# A minibinder for the helical end of a Novosphingobium SET domain-containing protein

The surface covered by the binder lay at the C-terminal end of the target sequence, which came from a SET domain-containing protein of Novosphingobium. It consisted of helices rich in leucine and alanine, a connecting loop and several charged side chains. All structures and binding outcomes described here were computed, and none was measured.

Target sequence: MEIRVAGDARIDVLRNDDGYSRALVAVAIGKDEVLAQFGARETLATPNYLTVQTGPETHILLAPEHLQYINHSCEPNVFFDTTRMEIIALRDIAAGEECTFFYPSTEWTMDRAFDCLCGSSACLGRIAGADMLDADALERYAFNQHILDRLAERLAEAA

Starting minibinder, 91 residues: MEEVRKEILKDLAEAFRIFIKYMDQRIVIKLYRKLEKIIEAIKSGSPKEEWERLIDDFFEFYDRKPIKDPEASLAIYRILRLRRLLKLEKV

Structure prediction before any mutation:
């Protein structure tokens, strides 16, 4: 049994009996539309399991706080754009669908790697930061600017 | 030869920093992958035929929608210089 524990007009956060939370899109949204704007309720120099990386040395706790319940998928339907500080729909999303993003699209090195249970046929299995993605995985996803900048640093170090 | 090789490797890496400014990220990731292969082939001392193949693959992709910005043109010129150096060396 799931109950709504947080949210806004466009997002419902549901929690089950085991304490697992997930964020659903409350009202259908079209591709490229803004699902939410976000900011920092706190900025940290080091990541933890709740932070989103927004720059080379910058990790934020999300505001509004309920956005922290948006889970990972290897077939995501939203993108956290850390330049514009907006959550953008990657495709049309129906009301009642879970919104998910690809965590390595913001995280170069993740604080806690985990075994993914997204259920996608193209699931990567083990999820860590973008620093651990192979070349095929890199081509599949959109990434934030600070991730692209780190790839440039990696090439320079390899050269 | 070793000094020239090191300069070429640095030029290839710097070209990617320039491409990030001007290219769509999906395209730039594909170029990252191609540049990485060229850099590794040069560093590992792969046969020059492999370098030529990898550079040809890069240009087959890039030439489909080349960037006209002067800075991007200079980045491409550095990769063309590598291609020219390979063709001038007798095996």
């Amino acid at each position: 049994m799931e109950i709504r524990v947080a949210g806004d007009a466009r997002i419902d956060v549901l929690r089950n009996d085991d304490g697992y939370s997930r964020a659903l899109v409350a009202v259908a949204i079209g591709k490229d539309e803004v699902l939410a704007q976000f900011g920092a309720r706190e900025t940290l120099a080091t990541p933890n399991y709740l932070t989103v990386q927004t720059g080379p040395e910058t990790h934020i706790l999300l505001a509004p706080e309920h956005l922290q319940y948006i889970n990972h998928s290897c077939e995501p339907n939203v993108f956290f754009d850390t330049t514009r500080m907006e959550i953008i729909a990657l495709r049309d999303i129906a009301a009642g669908e879970e919104c998910t993003f690809f965590y390595p699209s913001t995280e170069w090195t993740m604080d806690r790697a985990f075994d993914c249970l997204c259920g996608s046929s193209a699931c990567l299995g083990r999820i860590a930061g973008a620093d651990m993605l192979d070349a095929d995985a890199l081509e599949r996803y959109a990434f934030n600017q600070h991730i692209l900048d780190r790839l440039a640093e990696r090439l320079a170090e390899a050269a | 030869m070793e000094e020239v090789r090191k300069e070429i490797l640095k030029d290839l890496a710097e070209a990617f920093r320039i491409f990030i400014k001007y290219m769509d990220q999906r395209i730039v990731i594909k170029l990252y992958r191609k540049l990485e292969k060229i850099i590794e082939a040069i560093k590992s001392g792969s046969p020059k035929e492999e370098w030529e193949r990898l550079i040809d693959d890069f240009f087959e992709f890039y030439d489909r929608k080349p960037i006209k910005d002067p800075e991007a043109s200079l980045a491409i010129y550095r990769i063309l210089r590598l291609r020219r150096l390979l063709k001038l060396e007798k095996v």

In the starting model, the binder's helix 1 ran along target L148, L151, A152, L155, A156 and A159. Helix 2 shared part of this nonpolar strip and also reached the target's loop at A142 and F143 and its acidic pair, D136 and E139. Each mutant was made from the working design, the best one found up to that point, and compared with it.

## The nonpolar strip and the adjoining loop

The substitution F16→I in the binder's helix 1 sent computed binding sharply down. The phenylalanine ring had rested on target L151, A152 and L155, whereas isoleucine reached only the latter two. Binder K43 also stopped packing against target A159. Both side chains are hydrophobic, so the loss probably reflected size and shape: a smaller side chain that branches near the backbone cannot cover the same area as a flat ring.

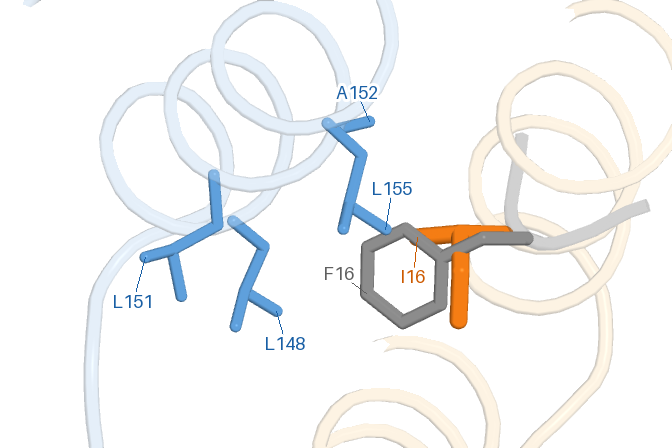
F16→I beside target L148, L151, A152 and L155, with the old side chain in gray, the new one in orange and target residues in blue. Here and below, any dashes link polar atoms that lie close in one sampled model; a bond that most other predictions lack is treated as absent in the text.

With R26→K/I39→V, both in helix 2, computed binding went up. Neither arginine nor lysine at binder position 26 held a steady contact with the target. I39 had only grazed target L155, A158 and A159, while the shorter valine settled against L155. Binder K43 gained a hydrogen bond to the backbone of target E157, although binder L9, A13 and I29 each lost a packing contact. Valine may have let helix 2 sit more comfortably, but the two substitutions were not tested separately. Both were carried into the working design.

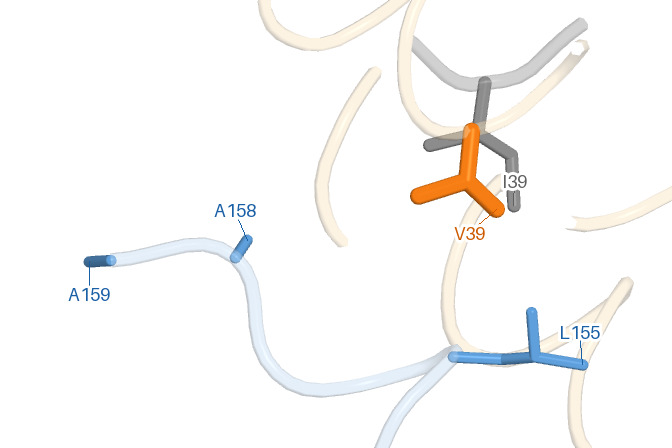
I39→V with target L155, A158 and A159.

Computed binding fell steeply for Q25→D in helix 2, and the mutant could not be placed on the target with confidence. The binder's glutamine had packed against target A142, F143 and L148 and formed a hydrogen bond to the F143 backbone. Aspartate is shorter, negatively charged and unable to donate a hydrogen bond through its side chain, all of which plausibly suited this largely nonpolar corner poorly.

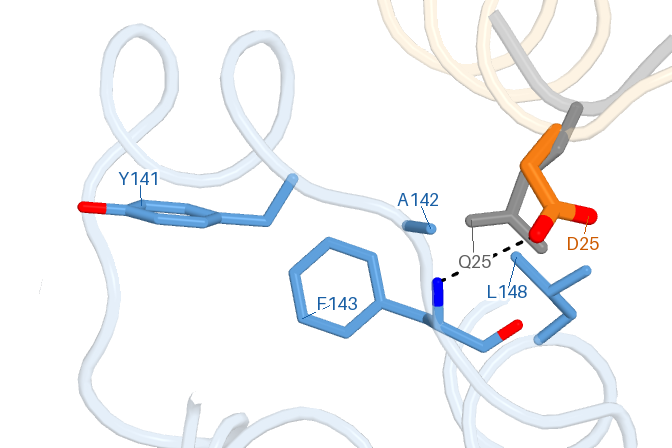
Q25→D with target Y141, A142, F143 and L148.

## Helix 1 and the target's C-terminal helix

F16→L lowered computed binding. Like isoleucine, the binder's leucine kept target A152 and L155 but missed L151. Binder Y32 gained a hydrogen bond to target R154 while losing L138, and binder R17 and K43 lost their contacts with target A152 and E157, respectively. The penalty was milder than for isoleucine, perhaps because leucine branches farther from the backbone and better approximates phenylalanine.

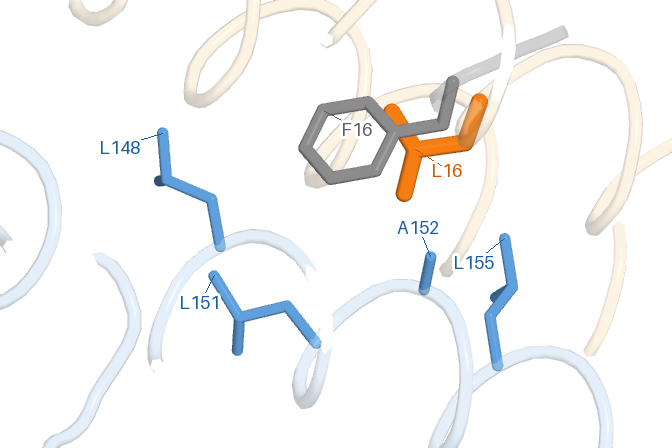
F16→L with target L148, L151, A152 and L155.

The double mutant F16→I/K43→L brought a large drop in computed binding. Binder I16 now touched only target A152. At position 43, leucine packed on target A158 in place of lysine's hydrogen bond to the E157 backbone. Binder L9 regained target A159, but Y32 lost target L138 and L35 lost target L155. F16→I had already been costly alone, so the effect of K43→L remained unclear.

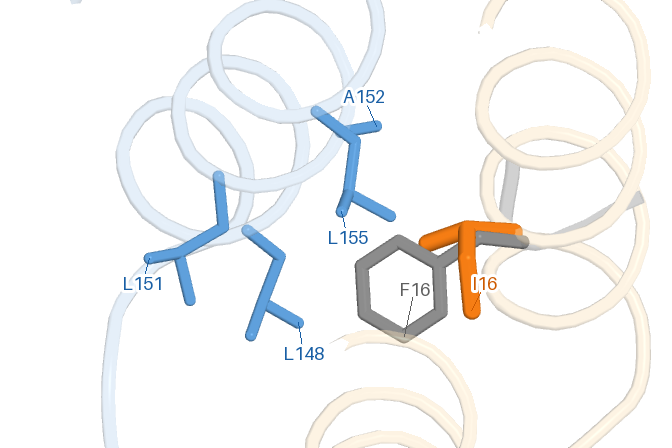
F16→I, from the double mutant, with target L148, L151, A152 and L155.

When R17→Y was introduced in helix 1, computed binding went down substantially. Both side chains packed against target A152, so the contacts did not explain the result. One possibility was that the binder's flexible, positive arginine suited the nearby target acids D149 and E153 better than a rigid, neutral ring.

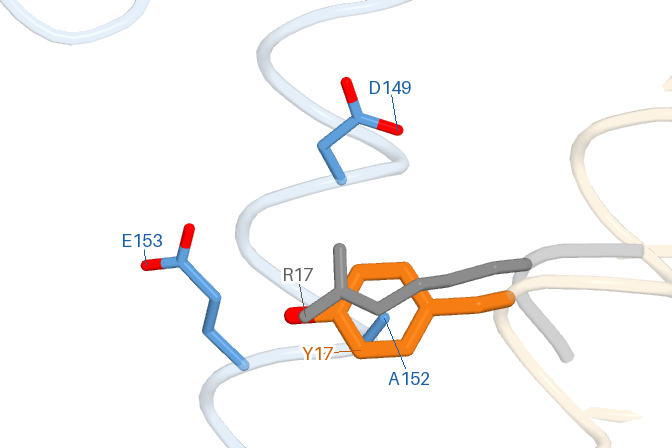
R17→Y with target D149, A152 and E153.

F16→V/I29→E also reduced computed binding greatly, leaving no reliable model of the complex. Valine offered much less surface than the ring that had covered target L151, A152 and L155. In helix 2, binder I29 had packed on target L138 and E139, where a glutamate would set a charge against a leucine and beside another acid. Either substitution could have been responsible.

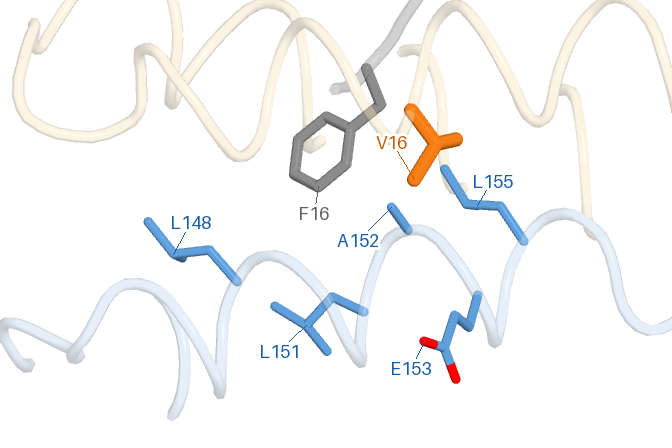
F16→V laid onto the earlier design's pose, with target L148, L151, A152, E153 and L155.

For L12→F in helix 1, computed binding declined. The binder's leucine had just brushed target L155, and the larger phenylalanine made no lasting target contact. Binder K43 lost its hydrogen bond to the target E157 backbone. The ring therefore added no interface and may have disturbed packing within the binder.

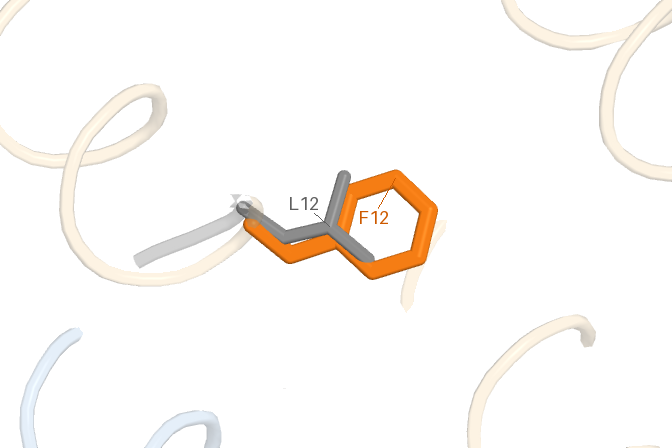
L12→F, with no target residue close enough to be drawn.

## Side chains around target L155

Y32→F, which removed a single hydroxyl from helix 2, drove computed binding far down. The ring still packed on target L138, L151 and L155. Binder K43 lost its hydrogen bond to target E157, but binder L9 and A13 recovered packing contacts and E36 formed a salt bridge with target R154. These changes did not readily account for so large a loss. The hydroxyl may have suited the polar surroundings of R154, although Y32 had no steady hydrogen bond to it in this working design.

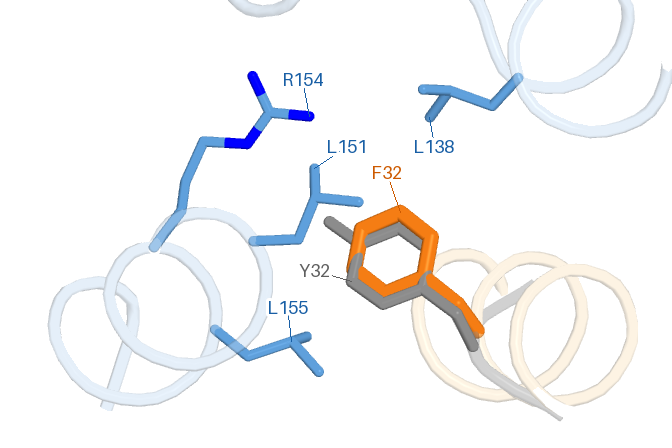
Y32→F with target L138, L151, R154 and L155.

A severe fall in computed binding followed F16→M, and the binder's position on the target became uncertain. Methionine is long and hydrophobic, but it is also slender and flexible. It presumably could not supply the broad, rigid face that phenylalanine had presented to target L151, A152 and L155.

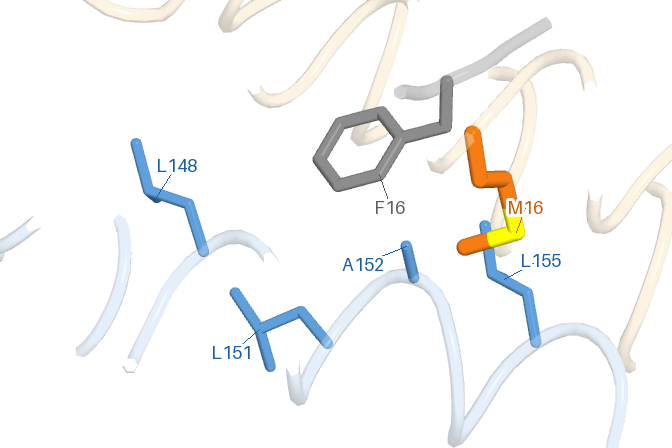
F16→M laid onto the earlier design's pose, with target L148, L151, A152 and L155.

A13→V in helix 1 raised computed binding. The binder's alanine had touched only target A156, whereas valine reached both L155 and A156, suggesting that its two extra methyl groups filled spare nonpolar space. Binder L9 and V39 gained contacts with target A159 and A158, respectively, and Y32 formed a hydrogen bond to target R154. Binder F16 lost target L151 and K43 lost its bond to target E157, so neither contact appeared indispensable. The mutant became the working design.

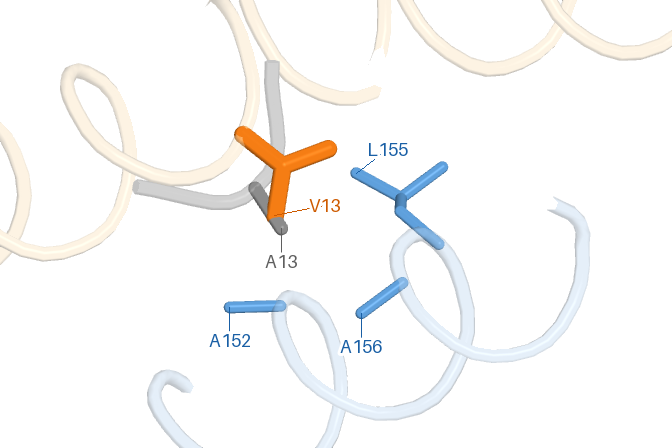
A13→V with target A152, L155 and A156.

## The loop and the region around target L148

Computed binding dropped heavily with F16→L/Q25→D, for which no dependable pose emerged. In the working design, binder F16 covered target A152 and L155, while Q25 hydrogen-bonded to the backbones of target Y141 and F143 and packed on A142, F143 and L148. Each substitution had been unfavorable before, and Q25→D alone had been enough to unsettle the pose of an earlier design.

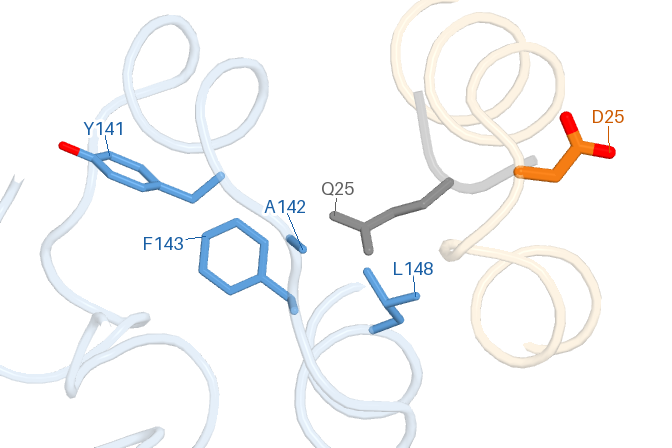
Q25→D, from the double mutant, laid onto the earlier design's pose with target Y141, A142, F143 and L148.

F16→L/I20→V, both in helix 1, moved computed binding down. Binder L16 retained only target A152. V20 kept the contact that isoleucine had made with target L148, and added packing on D149 and a backbone hydrogen bond to Q145. Binder K21 and K30 formed salt bridges with target D149 and E139, respectively, and I29 regained target L148, while R17 and Y32 each lost a packing contact. The new contacts apparently did not make up for the missing ring, though the contribution of I20→V was not isolated.

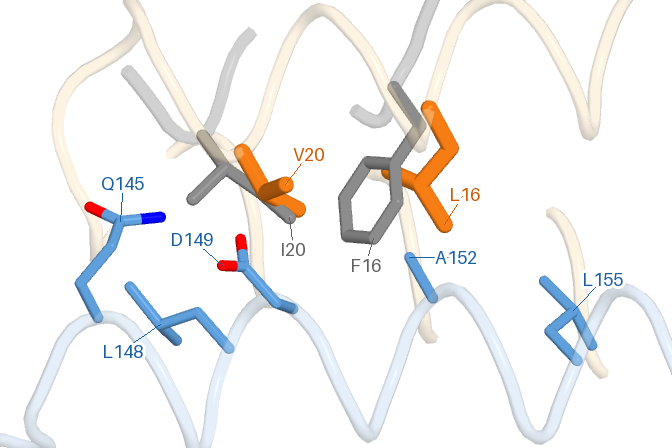
I20→V and F16→L with target Q145, L148, D149, A152 and L155.

Q25→D, made alone in the working design that now carried V13, again pushed computed binding far down and gave no trustworthy pose. With binder F16 intact, the result pointed to the glutamine itself. Its reach and neutral amide probably allowed it both to pack on target L148 and to hydrogen-bond with the loop backbone at Y141 and F143.

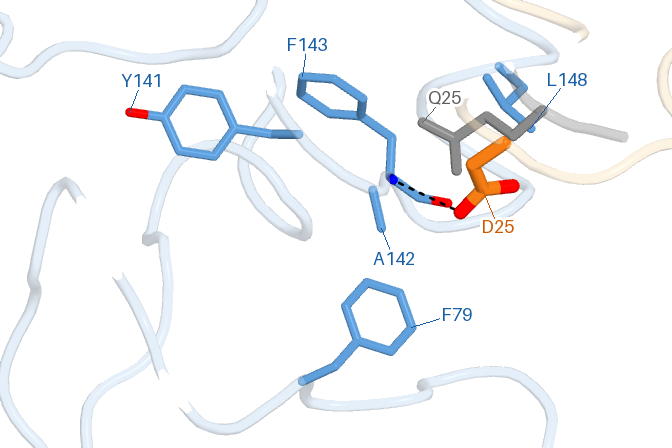
Q25→D with target F79, Y141, A142, F143 and L148.

## Aromatic positions in the binder

The pair F16→M/Y32→S cut computed binding drastically, and the complex could not be modelled with confidence. It removed two binder rings that had both rested on target L155. Serine kept a hydroxyl but was probably too short to replace tyrosine's packing on target L138 and L151 or its hydrogen bond to R154. Because F16→M had done similar damage alone, serine's share was unknown.

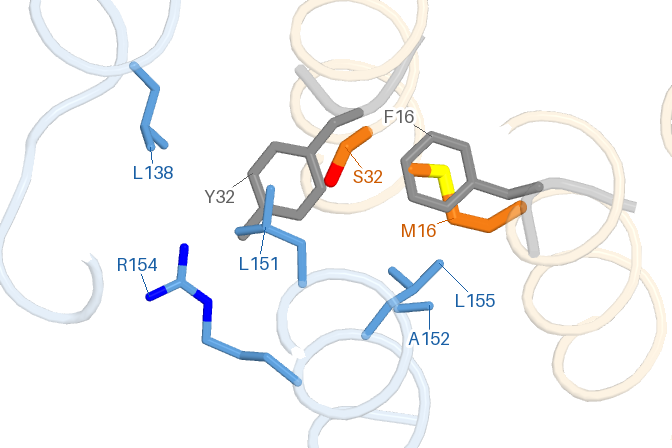
Y32→S and F16→M with target L138, L151, A152, R154 and L155.

Under L9→F/F16→Y, both in helix 1, computed binding went markedly down. Binder position 9 moved from target A159 onto L155 and A156, and V13 lost both of those contacts. Binder Y16 kept target A152 but left L155 for L148, hydrogen-bonding to its backbone. Binder R17 exchanged target A152 for a salt bridge with D149, and I20 reached target Q145. The pattern suggested that helix 1 had shifted along the target, but the added bulk at position 9 and the hydroxyl at 16 could not be told apart as causes.

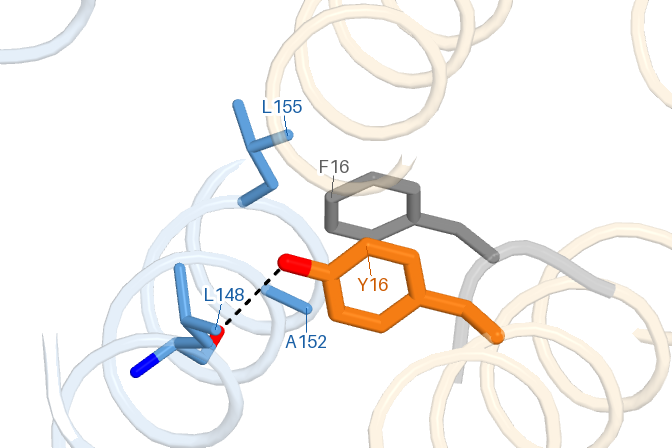
F16→Y with target L148, A152 and L155.

F59→I, in the binder's helix 3, produced a large decrease in computed binding. Neither side chain had a steady target contact, and the only interface change was that binder K43 gained packing and a backbone hydrogen bond at target A158. The contacts offered no explanation, though the phenylalanine may have supported the fold that held helices 1 and 2 in place.

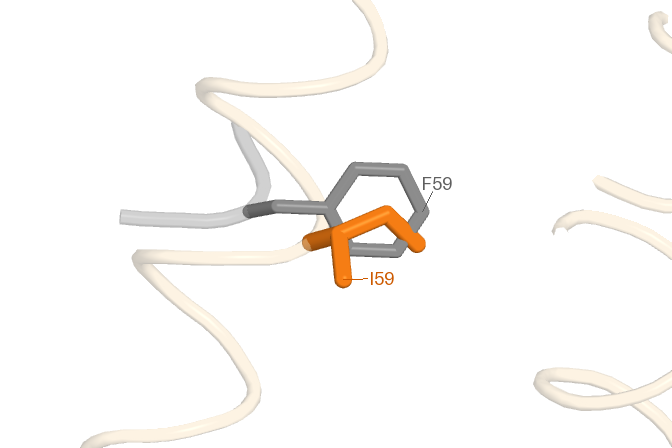
F59→I, with no target residue near enough to be drawn.

## What the target asked of a binder

The best design overall carried A13→V/R26→K/I39→V. Its computed binding was far above that of the starting design, and its interface was predicted with confidence.

Final sequence: MEEVRKEILKDLVEAFRIFIKYMDQKIVIKLYRKLEKIVEAIKSGSPKEEWERLIDDFFEFYDRKPIKDPEASLAIYRILRLRRLLKLEKV

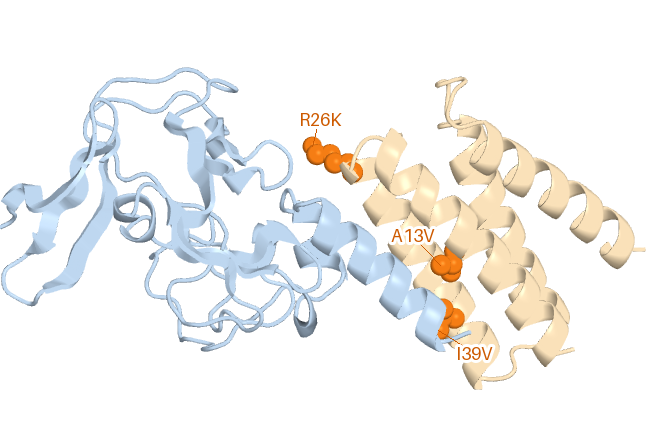
The final complex, with the target in pale blue, the binder in pale orange and the side chains that differ from the start as orange spheres.

The predictions favored close nonpolar packing around target L155. On the binder, this meant phenylalanine at 16 over target A152 and L155, valine at 13 against L155 and A156, and tyrosine with its hydroxyl at 32, spanning L138, L151 and L155 beside R154. At the target's loop they favored glutamine at binder position 25, and beside target A152 they preferred arginine to tyrosine at 17. Valine at 39 and lysine at 26 were supported only as a pair.

Binder L9, K10, I20, I29 and L35 completed the packing, and R33 formed salt bridges with target D136 and E139, although none of these was tested alone.

The predictions argued against smaller or more flexible side chains at binder position 16, aspartate at 25 and removal of the hydroxyl at 32. They also disfavored phenylalanine at 12 and isoleucine at 59, where neither touched the target steadily. Extra salt bridges and hydrogen bonds appeared in several mutants whose computed binding went down, so a good fit to the nonpolar strip and the loop seemed a better guide than the addition of polar contacts.